A tryptophan on one of the strands of CutA, a bacterial divalent-cation tolerance protein, is the most distinctive residue of the site considered here. Beside it lies a loop that presents a histidine, a proline, a tyrosine and a glutamate in succession.

The target sequence is: MNDPLLVLTTYPDQEGAERLAAELVRARLAACVNVLPAVRSFYLWEGRENSGTEHQLFIKTRDALYPQVESAILDAHPYELPEIIATTISRGLPGYLNWIESSTS

The starting design, a helical minibinder of 76 residues, is: SIMRRIAERSLRKNDALRDSGDYDAMVALIDETMEHFKQPMIQLSLAILKNKAEQRKDYKRVYRKVKVILEYLIRQ

In silico complex, binder last:
Amino acid sequence: MNDPLLVLTTYPDQEGAERLAAELVRARLAACVNVLPAVRSFYLWEGRENSGTEHQLFIKTRDALYPQVESAILDAHPYELPEIIATTISRGLPGYLNWIESSTS
Amino acid sequence: SIMRRIAERSLRKNDALRDSGDYDAMVALIDETMEHFKQPMIQLSLAILKNKAEQRKDYKRVYRKVKVILEYLIRQ
């Protein structure tokens, strides 16, 4: 029994994002991964304004797998401090939520 | 492009270091990479990896992350 989890991460180029997505699914660490079109990120670095283009991933998985998902992202990511955050999926189509569990078991 | 060729040459250097345990050569490669590629998050990531290599820690992980960075830079 495990809560469905949505993990959000970004990747700096589309090819790398798609490779990470495929690896997560292949390893059964995610039931499905969406790779979105490019987004613009704005932030401060060393006290200076910076911006960049990244690709957003939505990773549908289970809460118990979060440490393994995090590790897989870190291993594939060119950044040592990539964006990785998560939130619980509080509601969903029951058959789809069941599929998340069965695809990751 | 000239930058792609630089990253490709650096990738070949990193591949040659895979099982060497040669932290000094790895630091030199990281320094060379930081000199050519100035993206903020790449700079930060290479600085973190350089510190690990200077501390003689986690050679295989440093090697792998440098490889991931260089493969990304080649795609740019």

All structures here are computed, and each outcome comes from comparing predicted interfaces, with nothing measured.

The binder meets the target with its third and fourth helices. From helix 3, P40 and Q43 rest on the tryptophan, target W45, while M41, I42, S45, I48 and L49 cover target Y79 and E80. From helix 4, K65 reaches target E80 and the nearby backbone, V68, I69 and Y72 gather around target P78, and R75 pairs with target D13. Every mutation is made in the binder and judged against the running best, which is initially the starting design.

## Trial 1: V68I

V68I, on helix 4, is predicted to be harmless, and the design ranks about where it did. Valine packs against target H77 and P78, whereas isoleucine keeps P78 and exchanges H77 for A76. Both are branched and nonpolar, so the extra carbon seems to shift the contact without improving it. The running best keeps valine.

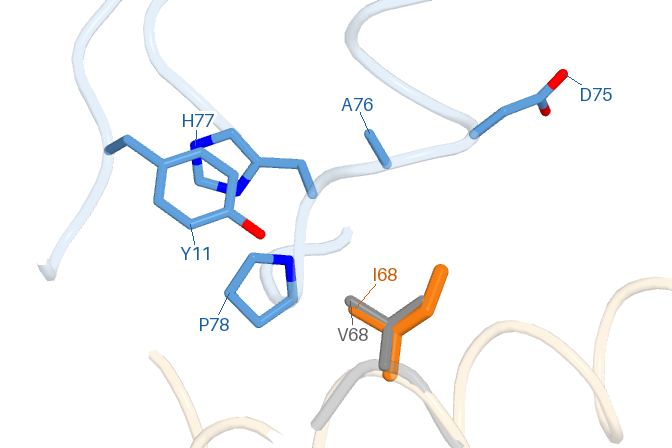
V68I near target A76, H77 and P78, with the old side chain in gray, the new one in orange and target residues in blue. These views use one predicted model apiece and draw its polar contacts as dashes; the text counts only contacts that most of the models share.

## Trial 2: S45L + Y72K

With S45L + Y72K the design ranks far worse, and both mutations are dropped. Binder S45 fits against target Y79 and E80 and hydrogen-bonds to the E80 backbone, while binder Y72 lies on target P12, D13 and P78. The variant cannot be placed reliably on the target. Leucine lacks the hydroxyl and lysine lacks the flat ring, so either could be responsible.

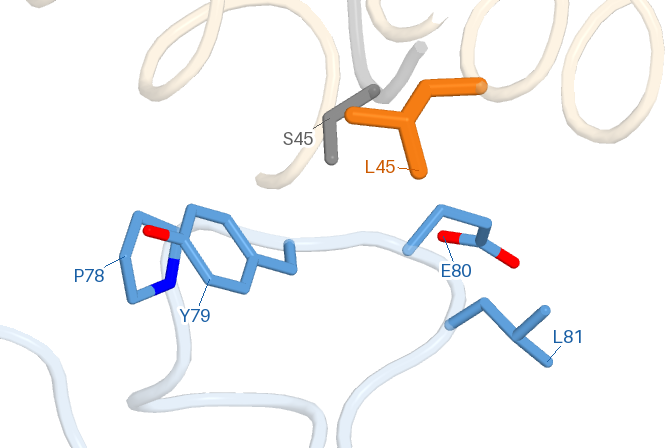
S45L beside target Y79 and E80.

## Trial 3: K65L

K65L, on helix 4, is predicted to be very harmful. The lysine forms a salt bridge with target E80 and hydrogen-bonds to the backbone of L74, H77 and Y79, an arrangement well suited to an amino group among carbonyl oxygens. Leucine can supply neither charge nor side-chain hydrogen bonds, which probably explains why no dependable binding geometry emerges. Lysine stays.

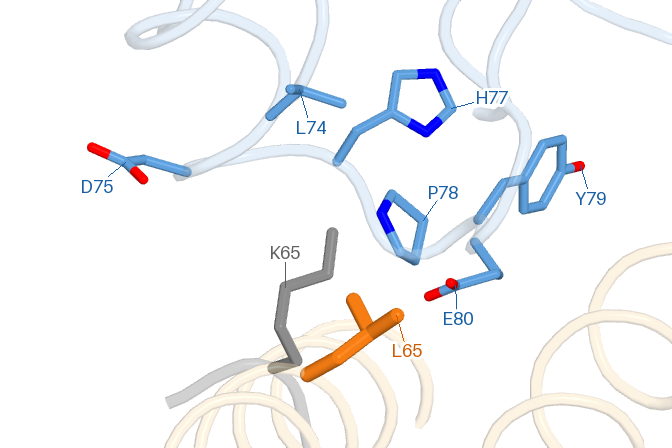
K65L among target L74, H77, Y79 and E80.

## Trial 4: P40G + V68F

The pair P40G + V68F ranks worse and is not kept. In the running best, binder P40 rests on target W45, and binder V68 on target H77 and P78. The variant's position is too uncertain for new contacts to be read. Glycine removes a ring and loosens the backbone, while phenylalanine may crowd the target loop, but the two effects cannot be separated.

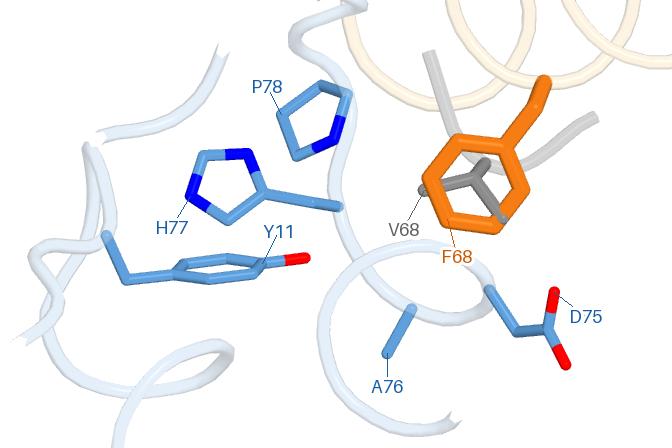
V68F next to target A76, H77 and P78.

## Trial 5: I48H + I69F

I48H + I69F is predicted to do substantial harm, leaving the running best unchanged. The original isoleucines pack against the same target loop, I48 from helix 3 on E80 and I69 from helix 4 on P78. With rigid rings in their place, the complex has no well-defined arrangement. A poorer fit is plausible at either position.

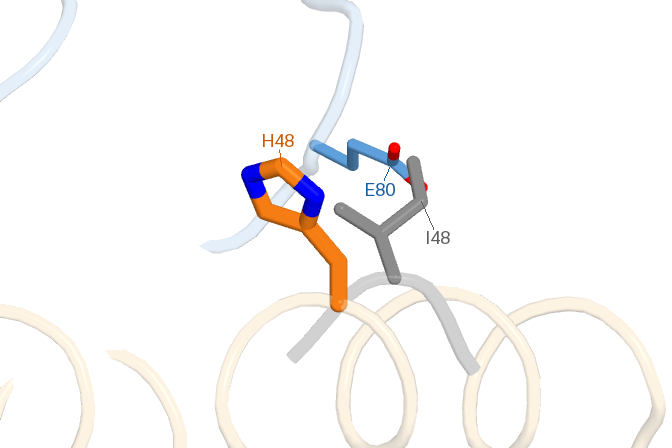
I48H beside target E80.

## Trial 6: R61Q

R61Q leaves the ranking essentially unchanged. The arginine, on helix 4, only grazes target L74, and glutamine makes no lasting contact with the target. Little appears to be at stake at this edge of the interface in the present design, and arginine is retained.

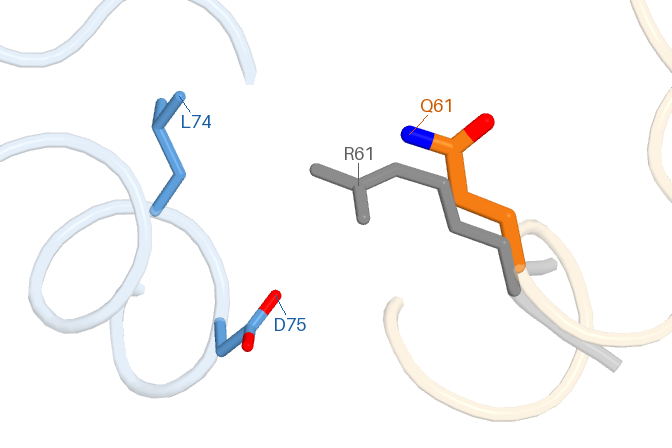
R61Q near target L74 and D75.

## Trial 7: P40Q

On its own, P40Q ranks far worse. Proline sets a compact ring against the indole of target W45, and with glutamine the prediction no longer settles on a convincing complex. The longer, flexible polar side chain may be hard to accommodate there, or the start of helix 3 may be shaped differently. The mutation is discarded.

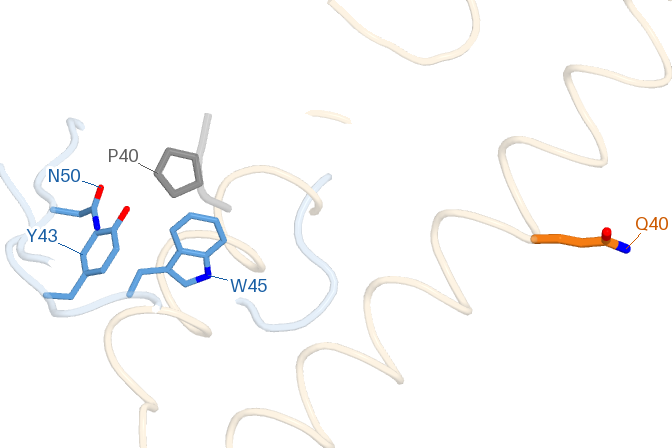
P40Q, laid onto the earlier design's pose, with target Y43, W45 and N50.

## Trial 8: K65I

K65I is predicted to be harmful, though less so than K65L. Isoleucine likewise cannot replace the lysine's salt bridge to target E80 or its hydrogen bonds to the loop backbone, and the binder's placement is again uncertain. Two differently shaped hydrocarbons losing ground suggests that the charged amino group is what matters. The running best keeps K65.

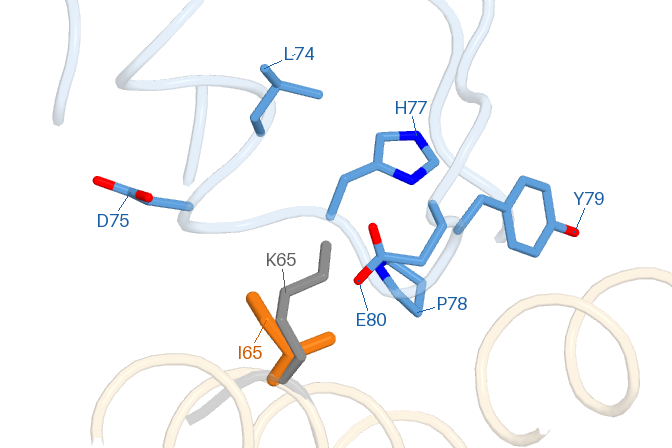
K65I with target L74, H77, Y79 and E80.

## Trial 9: P40S

The design carrying P40S ranks about level with the running best. Serine preserves the proline's packing on target W45 and adds hydrogen bonds to target Y43 and N50, while binder M41 gains a contact with Y43. These additions bring no clear advantage, so proline stays. Set against P40Q, the result suggests that polarity is acceptable here if the side chain is small.

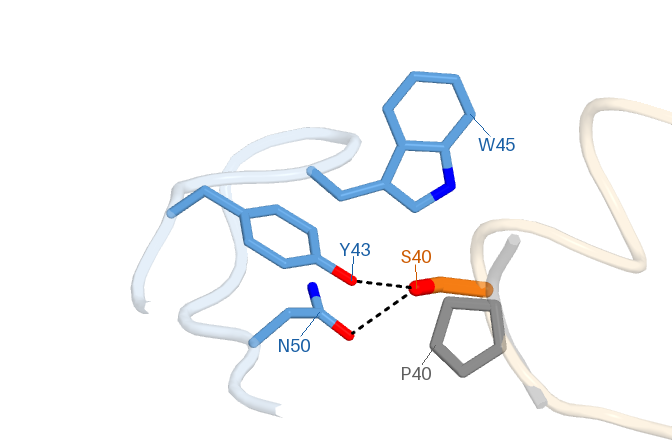
P40S among target Y43, W45 and N50.

## Trial 10: L29V + Y72F

Together, L29V + Y72F are predicted to be harmless. Position 29, on helix 2, has no persistent target contact as either leucine or valine. At position 72, phenylalanine covers target P12, D13 and P78 just as tyrosine does, which suggests that the ring does the work and the hydroxyl is dispensable. With no gain, neither mutation is adopted.

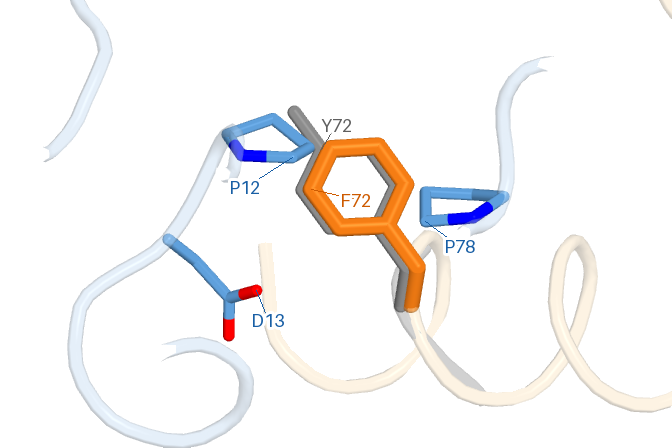
Y72F against target P12, D13 and P78.

## Trial 11: R64H

R64H ranks better and becomes the running best. The arginine, on helix 4, has no stable contact with the target, whereas histidine hydrogen-bonds to the backbone of target D75. Its shorter, stiffer side chain probably holds a polar group within reach of that backbone more consistently, adding an attachment next to those of binder K65.

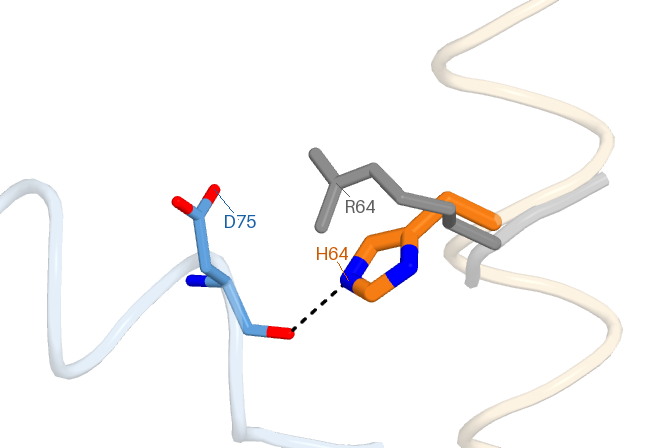
R64H beside target D75.

## Trial 12: P40V + S45Y

Adding P40V + S45Y to the new running best is predicted to be strongly harmful, and neither is carried forward. No trustworthy complex remains to compare with the contacts of binder P40 on target W45, or of binder S45 on target Y79 and E80. Tyrosine may be too large for the serine's close approach, echoing trial 2. Both trials include a second mutation, however, so the case against bulk at position 45 is circumstantial.

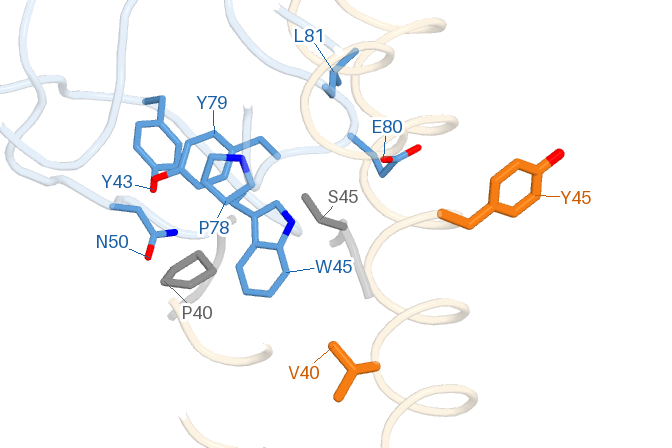
P40V + S45Y, laid onto the earlier design's pose, with target W45, Y79 and E80.

## Trial 13: V68R

The ranking is far worse with V68R, so valine stays. Arginine gives up the packing on target H77 and P78 for a hydrogen bond to the backbone of D75. Binder K65 loses its salt bridge to target E80, and binder R75 its contact with target E15. New packing of binder P40 on target Y43 and binder K65 on target Y79 does not compensate. A long, charged side chain seems to unsettle a spot that accepts valine or isoleucine.

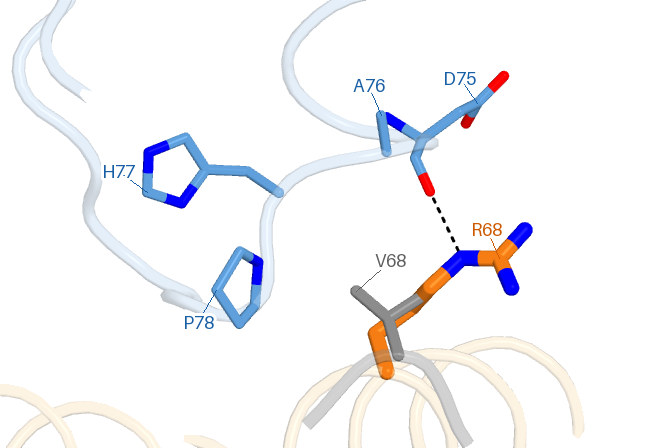
V68R near target D75, H77 and P78.

## Trial 14: Q76Y

Q76Y, at the binder's C-terminus, is predicted to be very harmful and is set aside. Glutamine merely brushes target D13, and tyrosine packs against it. Meanwhile binder V68 loses target H77, and binder R75 loses target E15. The ring may nudge helix 4 out of position, although these modest changes do not fully explain so large a drop.

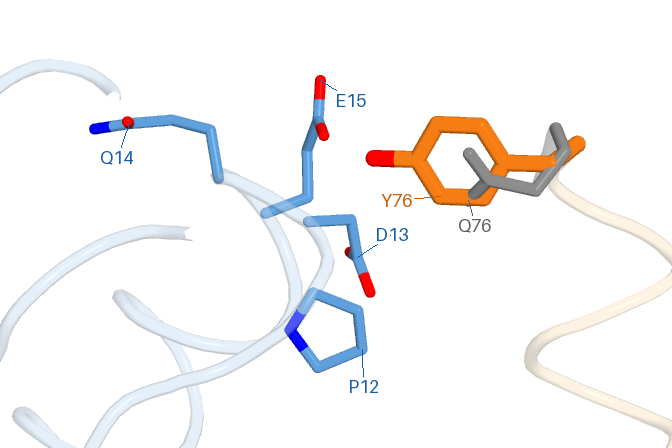
Q76Y next to target D13 and E15.

## Trial 15: I42Y

I42Y, on helix 3, ranks far below the running best. Isoleucine packs against the ring of target Y79, and the tyrosine variant yields no credible docked structure. Although aromatic rings often pack well together, the space here may suit only a smaller aliphatic side chain. Isoleucine is kept.

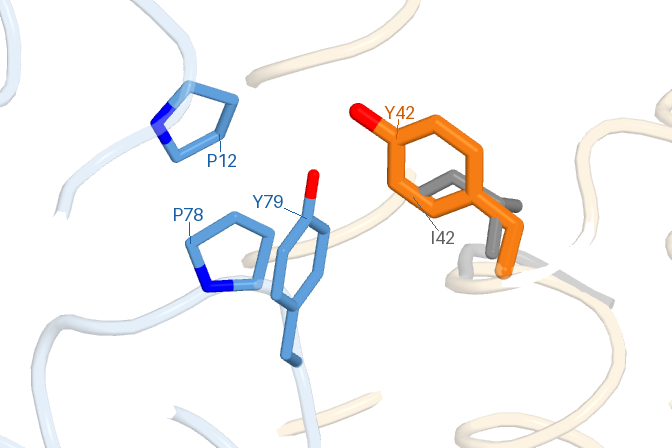
I42Y with target P12, P78 and Y79.

## Trial 16: I69S

I69S is predicted to be harmful and is not adopted. Serine replaces the isoleucine's packing on target P78 with a hydrogen bond to that residue's backbone. As in trial 13, binder K65 loses its salt bridge to target E80, and binder R75 comes off target E15. A larger nonpolar side chain at position 69 may help keep helix 4 seated for these neighbouring interactions.

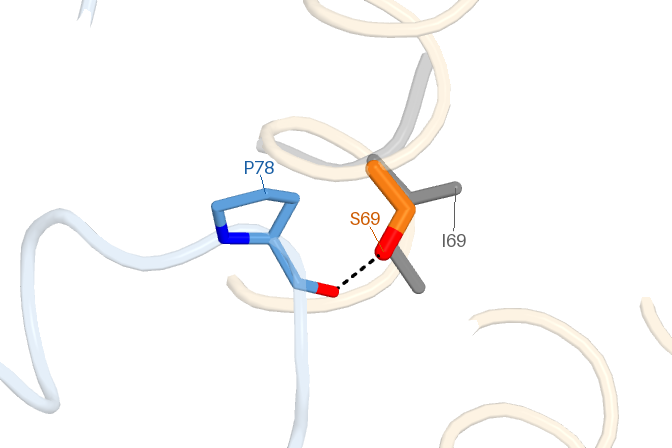
I69S beside target P78.

## Trial 17: I69L + Y72F

I69L + Y72F is predicted to be helpful, and both mutations enter the running best. Leucine touches target P78 only lightly where isoleucine packed against it, and phenylalanine keeps the tyrosine's contacts with P12, D13 and P78. The contacts therefore do not explain the gain. Y72F also appears in the neutral trial 10, but with another partner and before R64H, so neither mutation can be credited alone.

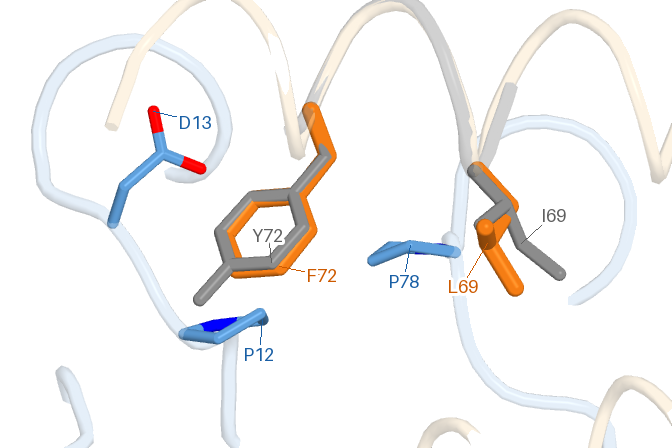
I69L + Y72F with target P12, D13 and P78.

## Trial 18: L44H

With L44H, on helix 3, the design ranks better and becomes the running best. Leucine packs on target W45 and L81, while histidine keeps only W45, which binder M41 now also contacts. Binder K52 loses a salt bridge to target E80, and binder K65 no longer packs on E80 but keeps its own salt bridge. The imidazole may suit the tryptophan's ring well enough, together with the methionine contact, to outweigh these losses.

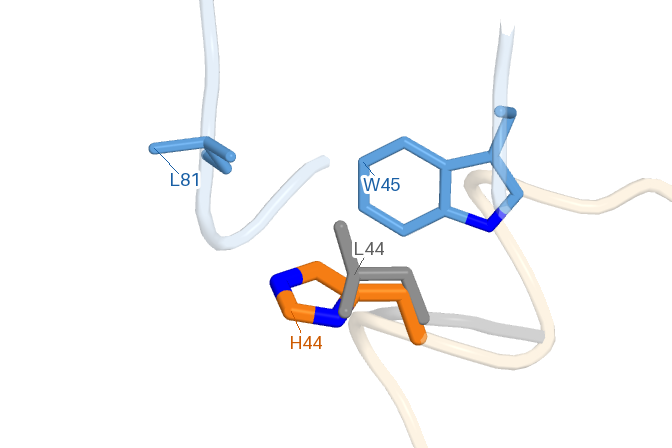
L44H near target W45 and L81.

## What the target asks of a binder

The best design overall carries L44H + R64H + I69L + Y72F. It ranks far better than the start, and its interface is predicted with confidence.

Its sequence is: SIMRRIAERSLRKNDALRDSGDYDAMVALIDETMEHFKQPMIQHSLAILKNKAEQRKDYKRVYHKVKVLLEFLIRQ

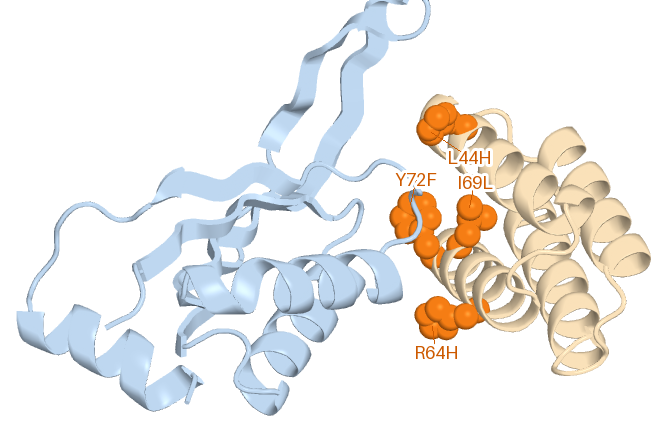
The whole final complex, with the target in pale blue, the binder in pale orange and the side chains that differ from the start as orange spheres.

The predictions favor a binder that grips the target's L74 to E80 stretch with both polar and nonpolar groups. Lysine at binder position 65 is the best-supported polar anchor, pairing with target E80 and hydrogen-bonding to the backbone of L74 and H77. Histidine at 64 adds a bond to the backbone of target D75, and serine at 45 one to the backbone of E80. At the margins, binder R61 and R75 form salt bridges with target D75 and D13 in the final model, although R75 also sits near the like charge of target R19.

Around target P78, the favored side chains are valine or isoleucine at binder position 68, an aliphatic residue such as leucine at 69, and an aromatic ring at 72. Target Y79 is best met by isoleucine at 42, with M41 alongside, while I48 and L49 flank target E80. Against target W45, the predictions favor compact proline or serine at 40 and histidine at 44.

They disfavor leucine or isoleucine at 65, glutamine at 40, arginine at 68, serine at 69, and tyrosine at 42 or 76. Larger residues at 45, rings at 48 and 69, phenylalanine at 68 and lysine at 72 are also suspect, though they appear only in paired mutations. A new hydrogen bond is not enough in itself, since at 68 and 69 it comes with lost packing, a lost K65 salt bridge and a worse predicted interface.